# A nanobody against the nucleoid-associated protein Lbys_0026

A glycine-rich loop is an awkward thing to grip, because it offers mostly backbone. At this site on Lbys_0026, a nucleoid-associated protein from Cytophagales, such a loop lies near a methionine, an acid-rich stretch, and a helix that mixes aliphatic and polar side chains. A binder has to accommodate all of these with one surface.

Ours is a nanobody of 118 residues. The structures are predictions, and every effect comes from comparing computed interfaces rather than from measurement.

Target: MFDMMNKMRDMQNKMQEAQEKLGEITAEGESGGGMVKAKVNGKKELLSVVLEPELLKPEDAKITQDLIVAAVNNALRNVEEEAKAEMAKVTDGLLPKIPGFDLDSLFKK

Starting nanobody: QVQLQESGGGLVQAGGSLRLSCAASAALDDRYYMGWYRQAPGKERAAAAAALSESLRYAADSVKGRFTISRDNAKNTVYLQMNSLKPEDTAVYYCAAIDLSTGRPEYWGQGTQVTVSS

Structure prediction before any mutation:
């Protein structure tokens, strides 16, 4: 017979392992048609920002700041999708059929 | 709501020039900038050029030096001057208004076909 307590413990362990490995997942985002490119990891850490040199003028500071924010937020959105896909792979095959369970809840904003 | 209308597309021989226009139905506030995207047959829509401010302009590497974007604020219009056209520039060209804070196009034109014959 199915042992629910052991299955739930195994799922908790797999989810913790997946969360620890989130730092290995990366994604990029861009803004301004590619003038700003940002890279983040699955732990939501910003790894890099690359700017086109034309953005390094003081008179464009506000626009440049807005473009950086947009690129970083796009990268964060992209990595969230990648992390969801990776979490689904890690838990697939052992995940019990629980009505109302939603893997999306693992990634809080 | 803001509507964008492209014009100026057509058939042109390689090495030729074409000027696209995009008129906005109302002045866009400073949250937005205008630009041009293009979609070649079998390809995804991609940014070609944008005017982020009066002095700050973007052009994709594939068109840099050949395409120039400009603005007429009195007419709420942006232009794309396309010179030295190549057959690979053949695409539907879309005008877009892009939200600076999200980096995503919020308004699109209907598109205008540009065909460059060899």
């Amino acid at each position: 017979m199915f042992d629910m307590m052991n299955k739930m413990r195994d799922m908790q362990n797999k989810m913790q392992e997946a969360q620890e490995k989130l730092g290995e997942i990366t994604a990029e985002g861009e803004s301004g048609g590619g003038m700003v490119k940002a890279k983040v990891n699955g732990k939501k850490e910003l790894l890099s920002v690359v700017l086109e040199p034309e953005l390094l003028k003081p008179e464009d500071a506000k626009i440049t700041q807005d473009l950086i924010v947009a690129a970083v937020n796009n990268a964060l959105r992209n990595v969230e999708e990648e992390a969801k896909a990776e979490m689904a792979k890690v838990t697939d095959g052992l995940l019990p059929k629980i009505p109302g369970f939603d893997l999306d809840s693992l990634f809080k904003k | 709501q803001v509507q964008l209308q492209e014009s100026g597309g057509g058939l042109v021989q390689a090495g030729g020039s074409l000027r696209l226009s995009c008129a906005a139905s109302a002045a866009l506030d400073d949250r937005y900038y205008m630009g041009w995207y293009r979609q070649a047959p079998g390809k995804e829509r991609a940014a070609a050029a944008a005017a982020l401010s009066e002095s700050l302009r973007y052009a994709a590497d594939s068109v840099k030096g050949r395409f120039t974007i400009s603005r007429d604020n009195a007419k709420n219009t942006v232009y794309l001057q396309m010179n030295s056209l190549k057959p690979e520039d053949t695409a539907v060209y879309y005008c877009a208004a892009i939200d600076l804070s999200t980096g995503r196009p919020e308004y699109w034109g209907q598109g205008t076909q540009v065909t460059v014959s060899s």

Numbering runs sequentially along each chain, with no antibody scheme applied. Every swap is in the binder, and each mutant is built on and compared with the template, the best design up to that point.

## The methionine and the helix face

We begin with L52D in CDR2, where the leucine lies against the target's M35, I63 and L67. Predicted binding after the swap is weaker, and the model cannot place the nanobody with confidence. There are no new contacts to read, but a carboxylate among three hydrophobic side chains would probably give up its water and get nothing back.

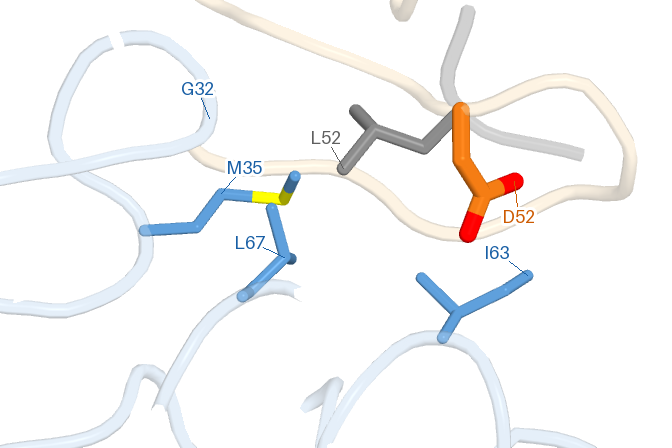
The L52D swap beside target G32, M35, I63 and L67, with the old side chain gray, the new one orange and target residues blue. In every panel, a dashed line is a polar contact in that particular model; the discussion ignores those that don't recur across predictions.

L100P changes a CDR3 leucine that rests on L67 of the target helix. The computed effect on binding is neutral. Proline touches the target's I63 and D66 instead, and binder S53 picks up a hydrogen bond to target D60. One patch of helix seems to have been traded for another, and the template stays.

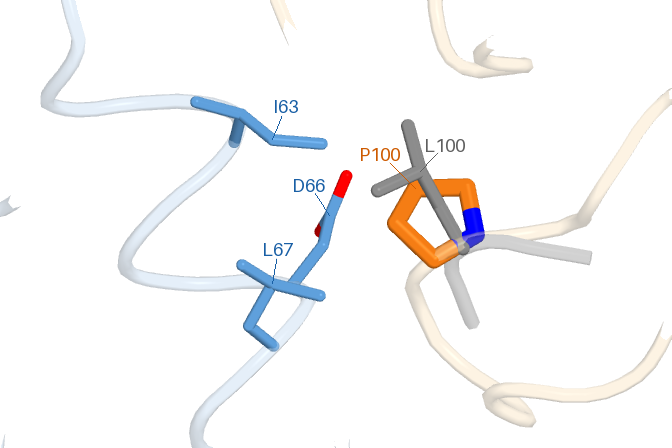
L100P with target I63, D66 and L67.

## Around the glycine loop

Y58H replaces a CDR2 tyrosine that covers the target's G33 and M35 and hydrogen-bonds to the G33 backbone. This mutant is predicted to bind more strongly than the template. Histidine gives up that hydrogen bond and sits against the target's G34, M35 and E52. Meanwhile binder Y33 and A50 settle onto target G32, and binder L56 reaches target I63. I suspect the smaller ring lets the whole surface seat more closely. Y58H joins the template.

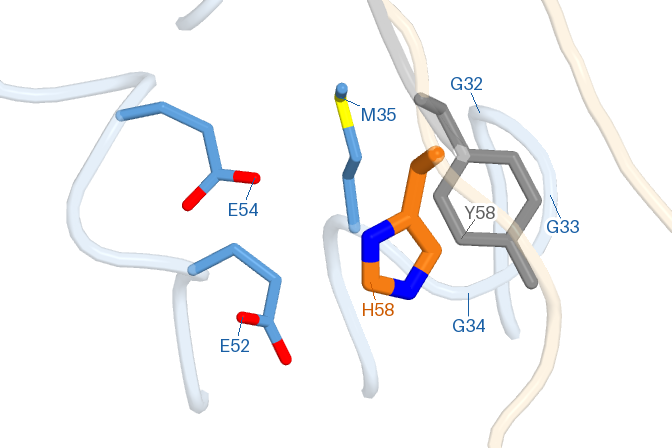
Y58H with target G32, G33, G34, M35, E52 and E54.

L100F puts a ring in place of the CDR3 leucine, which now contacts the target's D66 and L67. For predicted binding, it is inconsequential. Phenylalanine meets the target's I63 and D66, much as proline did, and a few CDR2 contacts reshuffle. Extra bulk apparently buys nothing here, and leucine stays.

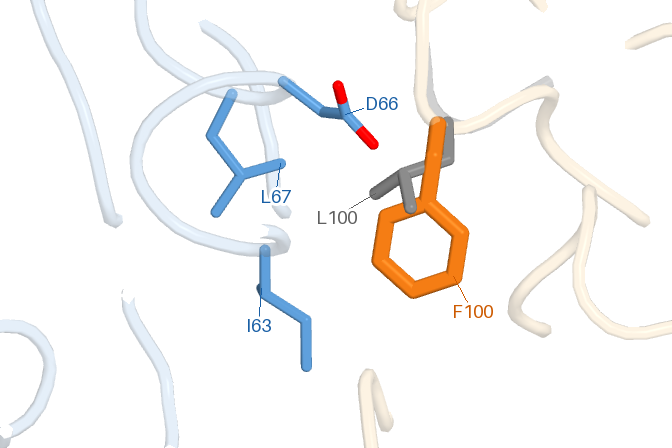
L100F with target I63, D66 and L67.

Y33F removes the hydroxyl from a CDR1 tyrosine that lies on target G32 and hydrogen-bonds to its backbone. The modelled complex is likely looser than the template's. The ring still touches G32, but the hydrogen bond is gone. Some contacts appear elsewhere, while others go, including a salt bridge from binder D61 to target K37. Since glycine's only polar groups are in its backbone, the hydroxyl is plausibly what fixes the ring's position.

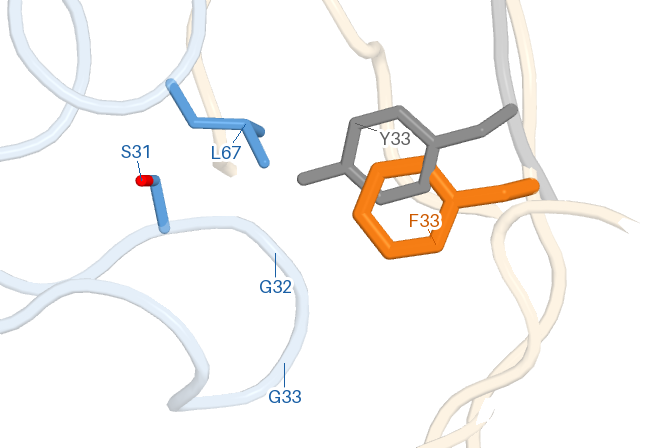
Y33F with target S31, G32, G33 and L67.

## The rim and the acidic stretch

The next mutant combines L28I, R57T and I98V. Binder L28 and I98 have no persistent contact with the target, and R57 only grazes its M35 and E54. The interface is expected to become neither stronger nor weaker. None of the new side chains engages the target, which probably explains the indifference, although binder L100 adds a contact with target I63. None of the swaps is kept.

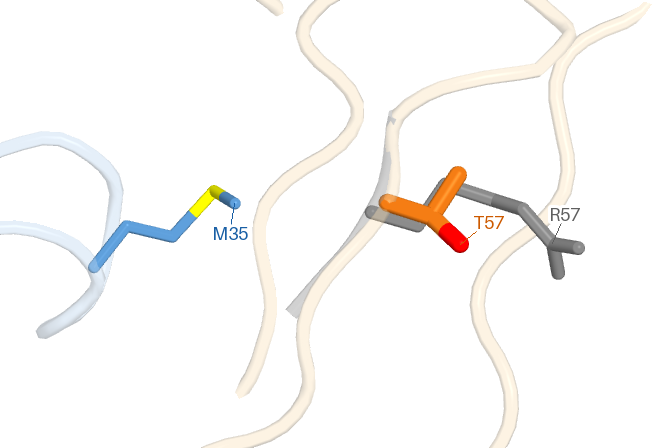
R57T with target M35.

L52I and S55R come together in CDR2. The leucine touches the target's M35 and L67, while the serine makes no lasting contact. Predicted binding after the pair is stronger. I52 lies against the target's G32 and M35, and R55 forms salt bridges with its E59 and D60, despite the like charge of target K57 nearby. Charge pairing is an attractive explanation, but neither swap is tested alone, so the credit stays with the pair. Both enter the template.

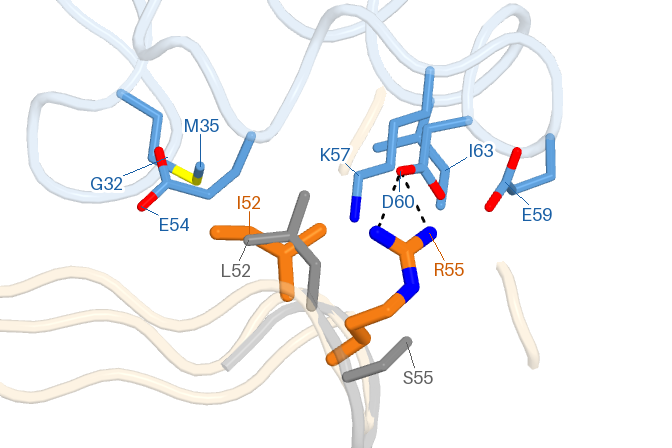
L52I and S55R with target G32, M35, E54, K57, E59, D60 and I63.

L56I alters a CDR2 leucine nestled among the target's M35, E54, L55, D60 and I63. Its computed effect is detrimental. Isoleucine keeps all those neighbours except E54, so the contacts hardly explain the loss. Branching closer to the backbone may simply fit this hollow less well.

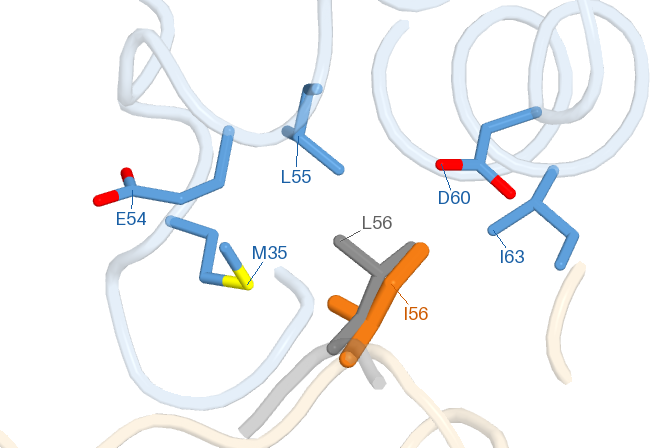
L56I with target M35, E54, L55, D60 and I63.

L56R puts a charge at the same position, where leucine touches both hydrophobic and acidic target residues. This mutant is predicted to bind far more weakly than the template, and no reliable docking emerges. The nearby acids might seem to invite arginine, but I infer that the hollow formed by target M35, L55 and I63 needs a nonpolar group of the right shape. L56 stays.

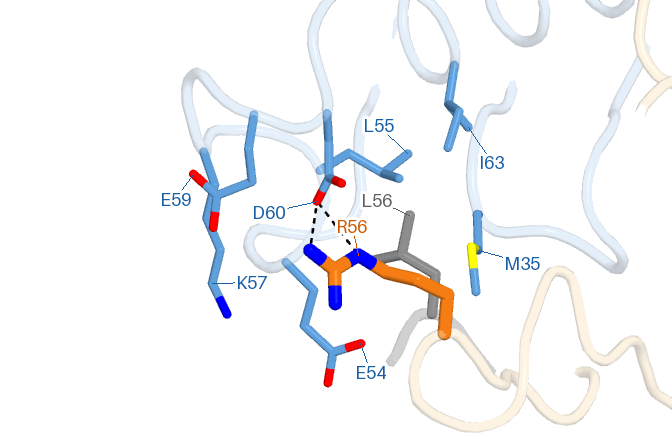
L56R with target M35, E54, L55, K57, E59, D60 and I63.

## From the glycine loop along the helix

A50Y enlarges a CDR2 alanine that touches target G32. For predicted binding, it is very harmful. Tyrosine reaches the target's G32 and G33, but binder L56 loses target M35, binder H58 loses target G34, and the salt bridge to target K37 breaks. The ring probably props the surfaces apart, costing more than it adds.

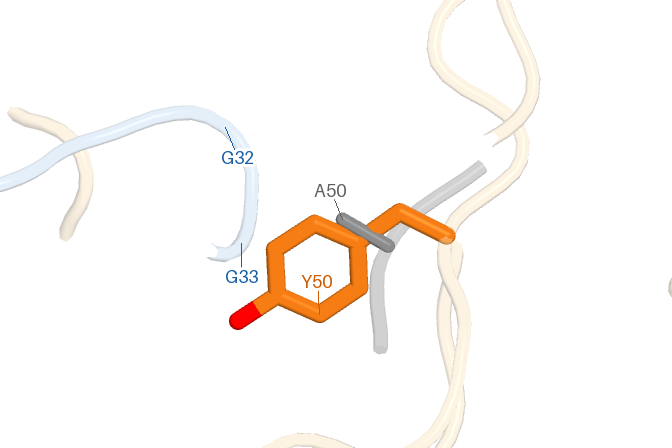
A50Y with target G32 and G33.

S101V changes a CDR3 serine that only brushes the target's D66, V69 and A70. The modelled complex is likely tighter than the template's. Valine presses against D66, and its backbone hydrogen-bonds to the A70 backbone and to N73 of the target. Further along, the backbones of binder T102 and G103 bond to target R77 and N74 respectively. A small, branched, nonpolar side chain may steady CDR3 so that its main chain lines up with the helix. V101 is carried forward.

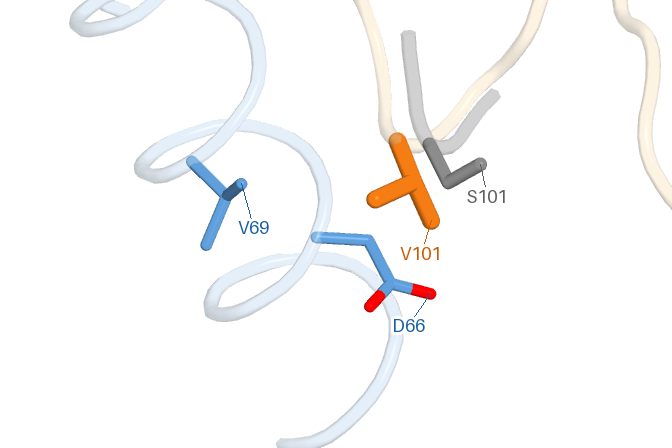
S101V with target D66 and V69.

T102N and G103S together change the residues making those backbone bonds to target R77 and N74. The interface is expected to become much weaker. Both bonds disappear: N102 merely skims the target's A70 and N74, while S103 turns to its S31 and the G32 backbone. Binder V101 also loses its hold on target D66 and A70. The loop seems to have rearranged, perhaps because it needs glycine's backbone freedom, though either swap could be responsible.

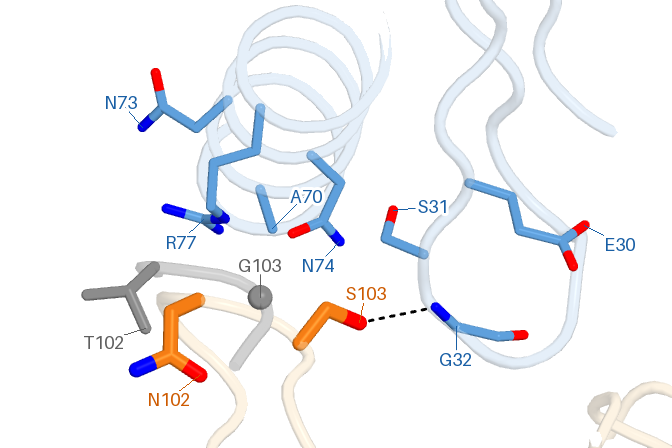
T102N and G103S with target E30, S31, G32, A70, N73, N74 and R77.

## The CDR2 edge and CDR3

R57T now comes alone, replacing an arginine in glancing contact with target E54. Predicted binding after the swap is about the same. Threonine is similarly distant from the target's M35 and E54, and the contacts of binder I52 and L56 shift a little. The position looks peripheral, and the template is unchanged.

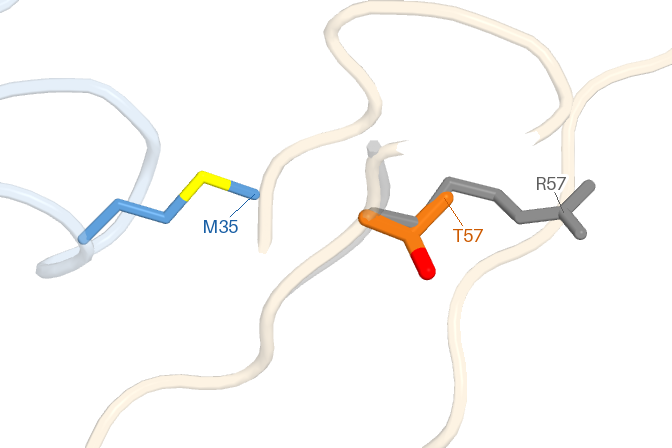
R57T with target M35.

R57T is next combined with L100I and P105A. Binder R57 grazes target E54, L100 lies on target D66 and L67, and P105 has no stable contact. The computed effect is favorable. I100 keeps the leucine's partners, and neither T57 nor A105 engages the target, so the contacts do not explain the gain. Since R57T alone is neutral, I suspect a subtle change in CDR3 shape, but cannot assign it to one swap. All three go into the template.

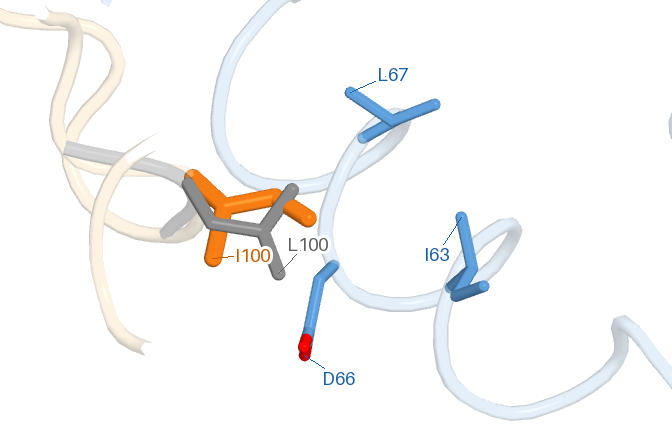
L100I with target I63, D66 and L67.

## The tyrosine and the helix contacts

Y33F is tried on this template, where the tyrosine touches target L67 as well as lying on G32 and bonding to its backbone. The mutant is predicted to bind far more weakly than the template. Phenylalanine retains only the nonpolar contact with G32, and CDR3 loses the hydrogen bonds from V101 to target N73 and from G103 to target N74. The penalty is larger than before, perhaps because the tyrosine now helps hold the binder against both loop and helix.

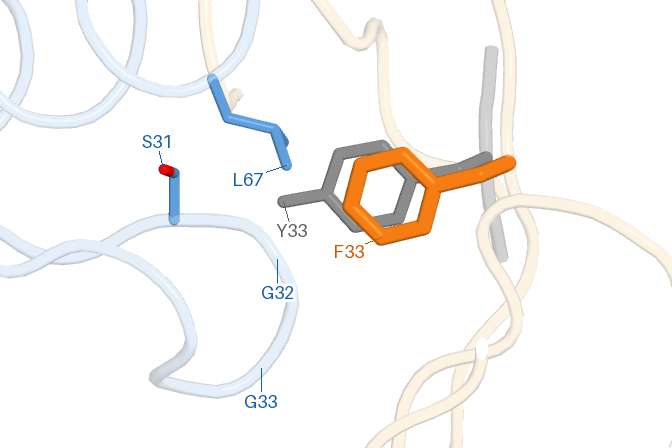
Y33F with target S31, G32, G33 and L67.

I100L and V101S restore the original residues at these CDR3 positions. I100 contacts the target's D66 and L67, while V101 contacts its D66 and bonds to A70 and N73. For predicted binding, the pair is very harmful. L100 adds target I63, and S101 keeps D66 and A70 but loses N73. Elsewhere, binder I52 and L56 both leave target M35, and Y33 leaves target L67. The nanobody may have shifted as a whole. This fits the earlier gain from valine, although the swaps are not separated here.

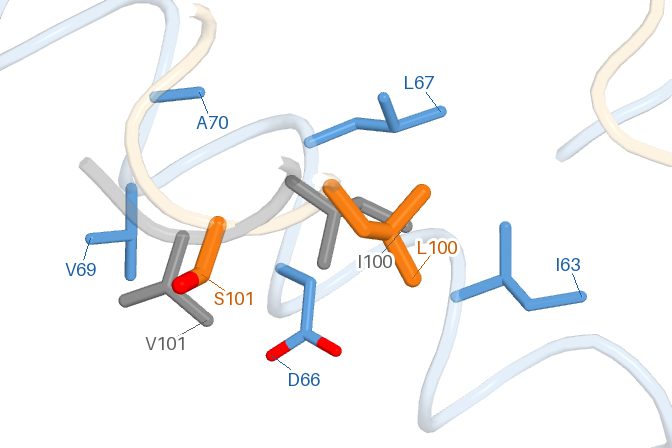
I100L and V101S with target I63, D66, L67, V69 and A70.

V101N changes only the valine, with its contact to target D66 and backbone bonds to target A70 and N73. The modelled complex is likely much looser than the template's. Asparagine makes only faint contact with the target's D66, V69 and A70, and those bonds vanish. As with serine, a polar side chain seems less able than valine to seat this stretch of backbone.

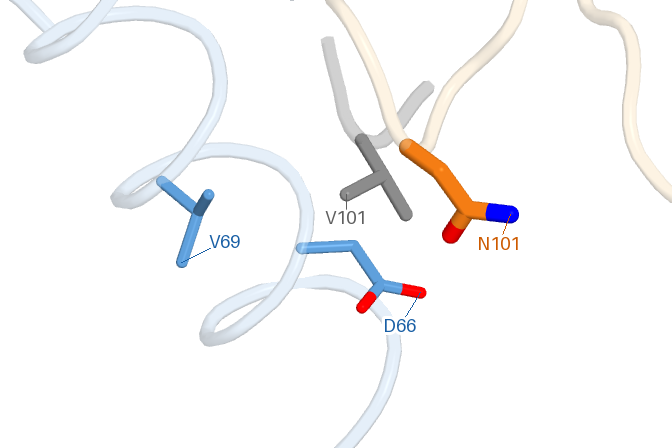
V101N with target D66 and V69.

Y33Q, L56V and R104Q span the CDRs. Binder Y33 holds target G32 and L67, L56 touches target M35 and I63, and R104 lies against the like-charged target R77. The interface is expected to become much weaker. Q33 keeps the hydrogen bond to G32 but loses the ring's packing, V56 reaches only I63, and Q104 still touches R77. The framework salt bridges to target K37 and E52 also go. Any relief of charge repulsion is presumably outweighed by lost contacts, but no single swap can be blamed.

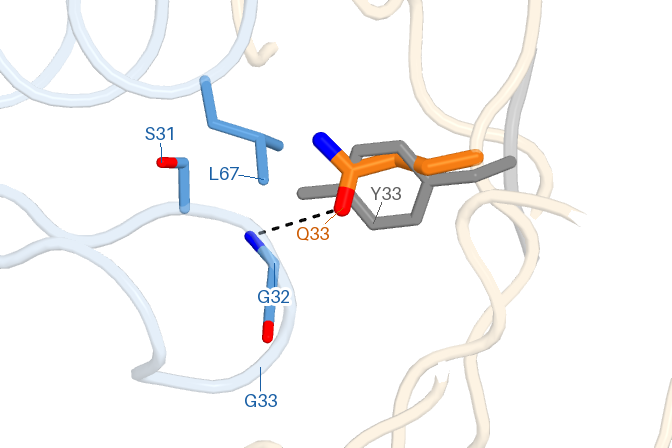
Y33Q with target S31, G32, G33 and L67.

## The assembled interface

The best design carries L52I, S55R, R57T, Y58H, L100I, S101V and P105A. Its interface is modelled with confidence, and its predicted binding is far stronger than that of the starting nanobody.

Final nanobody: QVQLQESGGGLVQAGGSLRLSCAASAALDDRYYMGWYRQAPGKERAAAAAAISERLTHAADSVKGRFTISRDNAKNTVYLQMNSLKPEDTAVYYCAAIDIVTGRAEYWGQGTQVTVSS

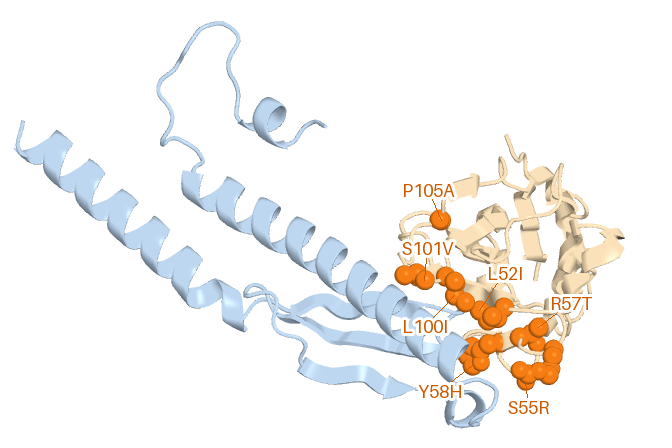
The whole final complex, with the target pale blue, the binder pale orange and side chains that differ from the start as orange spheres.

At the target's glycine loop, the predictions favor a close fit: tyrosine at binder position 33, with its hydroxyl on the G32 backbone, a small alanine at 50, and histidine at 58. Around target M35, I63 and L67, they favor aliphatic side chains, with isoleucine at 52 and specifically leucine at 56. At the rim, binder R55 pairs with target D60, though its benefit is seen only alongside I52. Framework D61 and K64 pair with target K37 and E52, but are never varied.

Along the target helix, the predictions favor valine at binder position 101, followed by T102 and G103, whose backbones together bond to target A70, N73, N74 and R77. Position 100 accepts several nonpolar shapes, and 57 appears permissive. They argue against aspartate at 52, arginine or isoleucine at 56, bulk at 50, losing the hydroxyl at 33, a polar side chain at 101, and changing T102 and G103 together.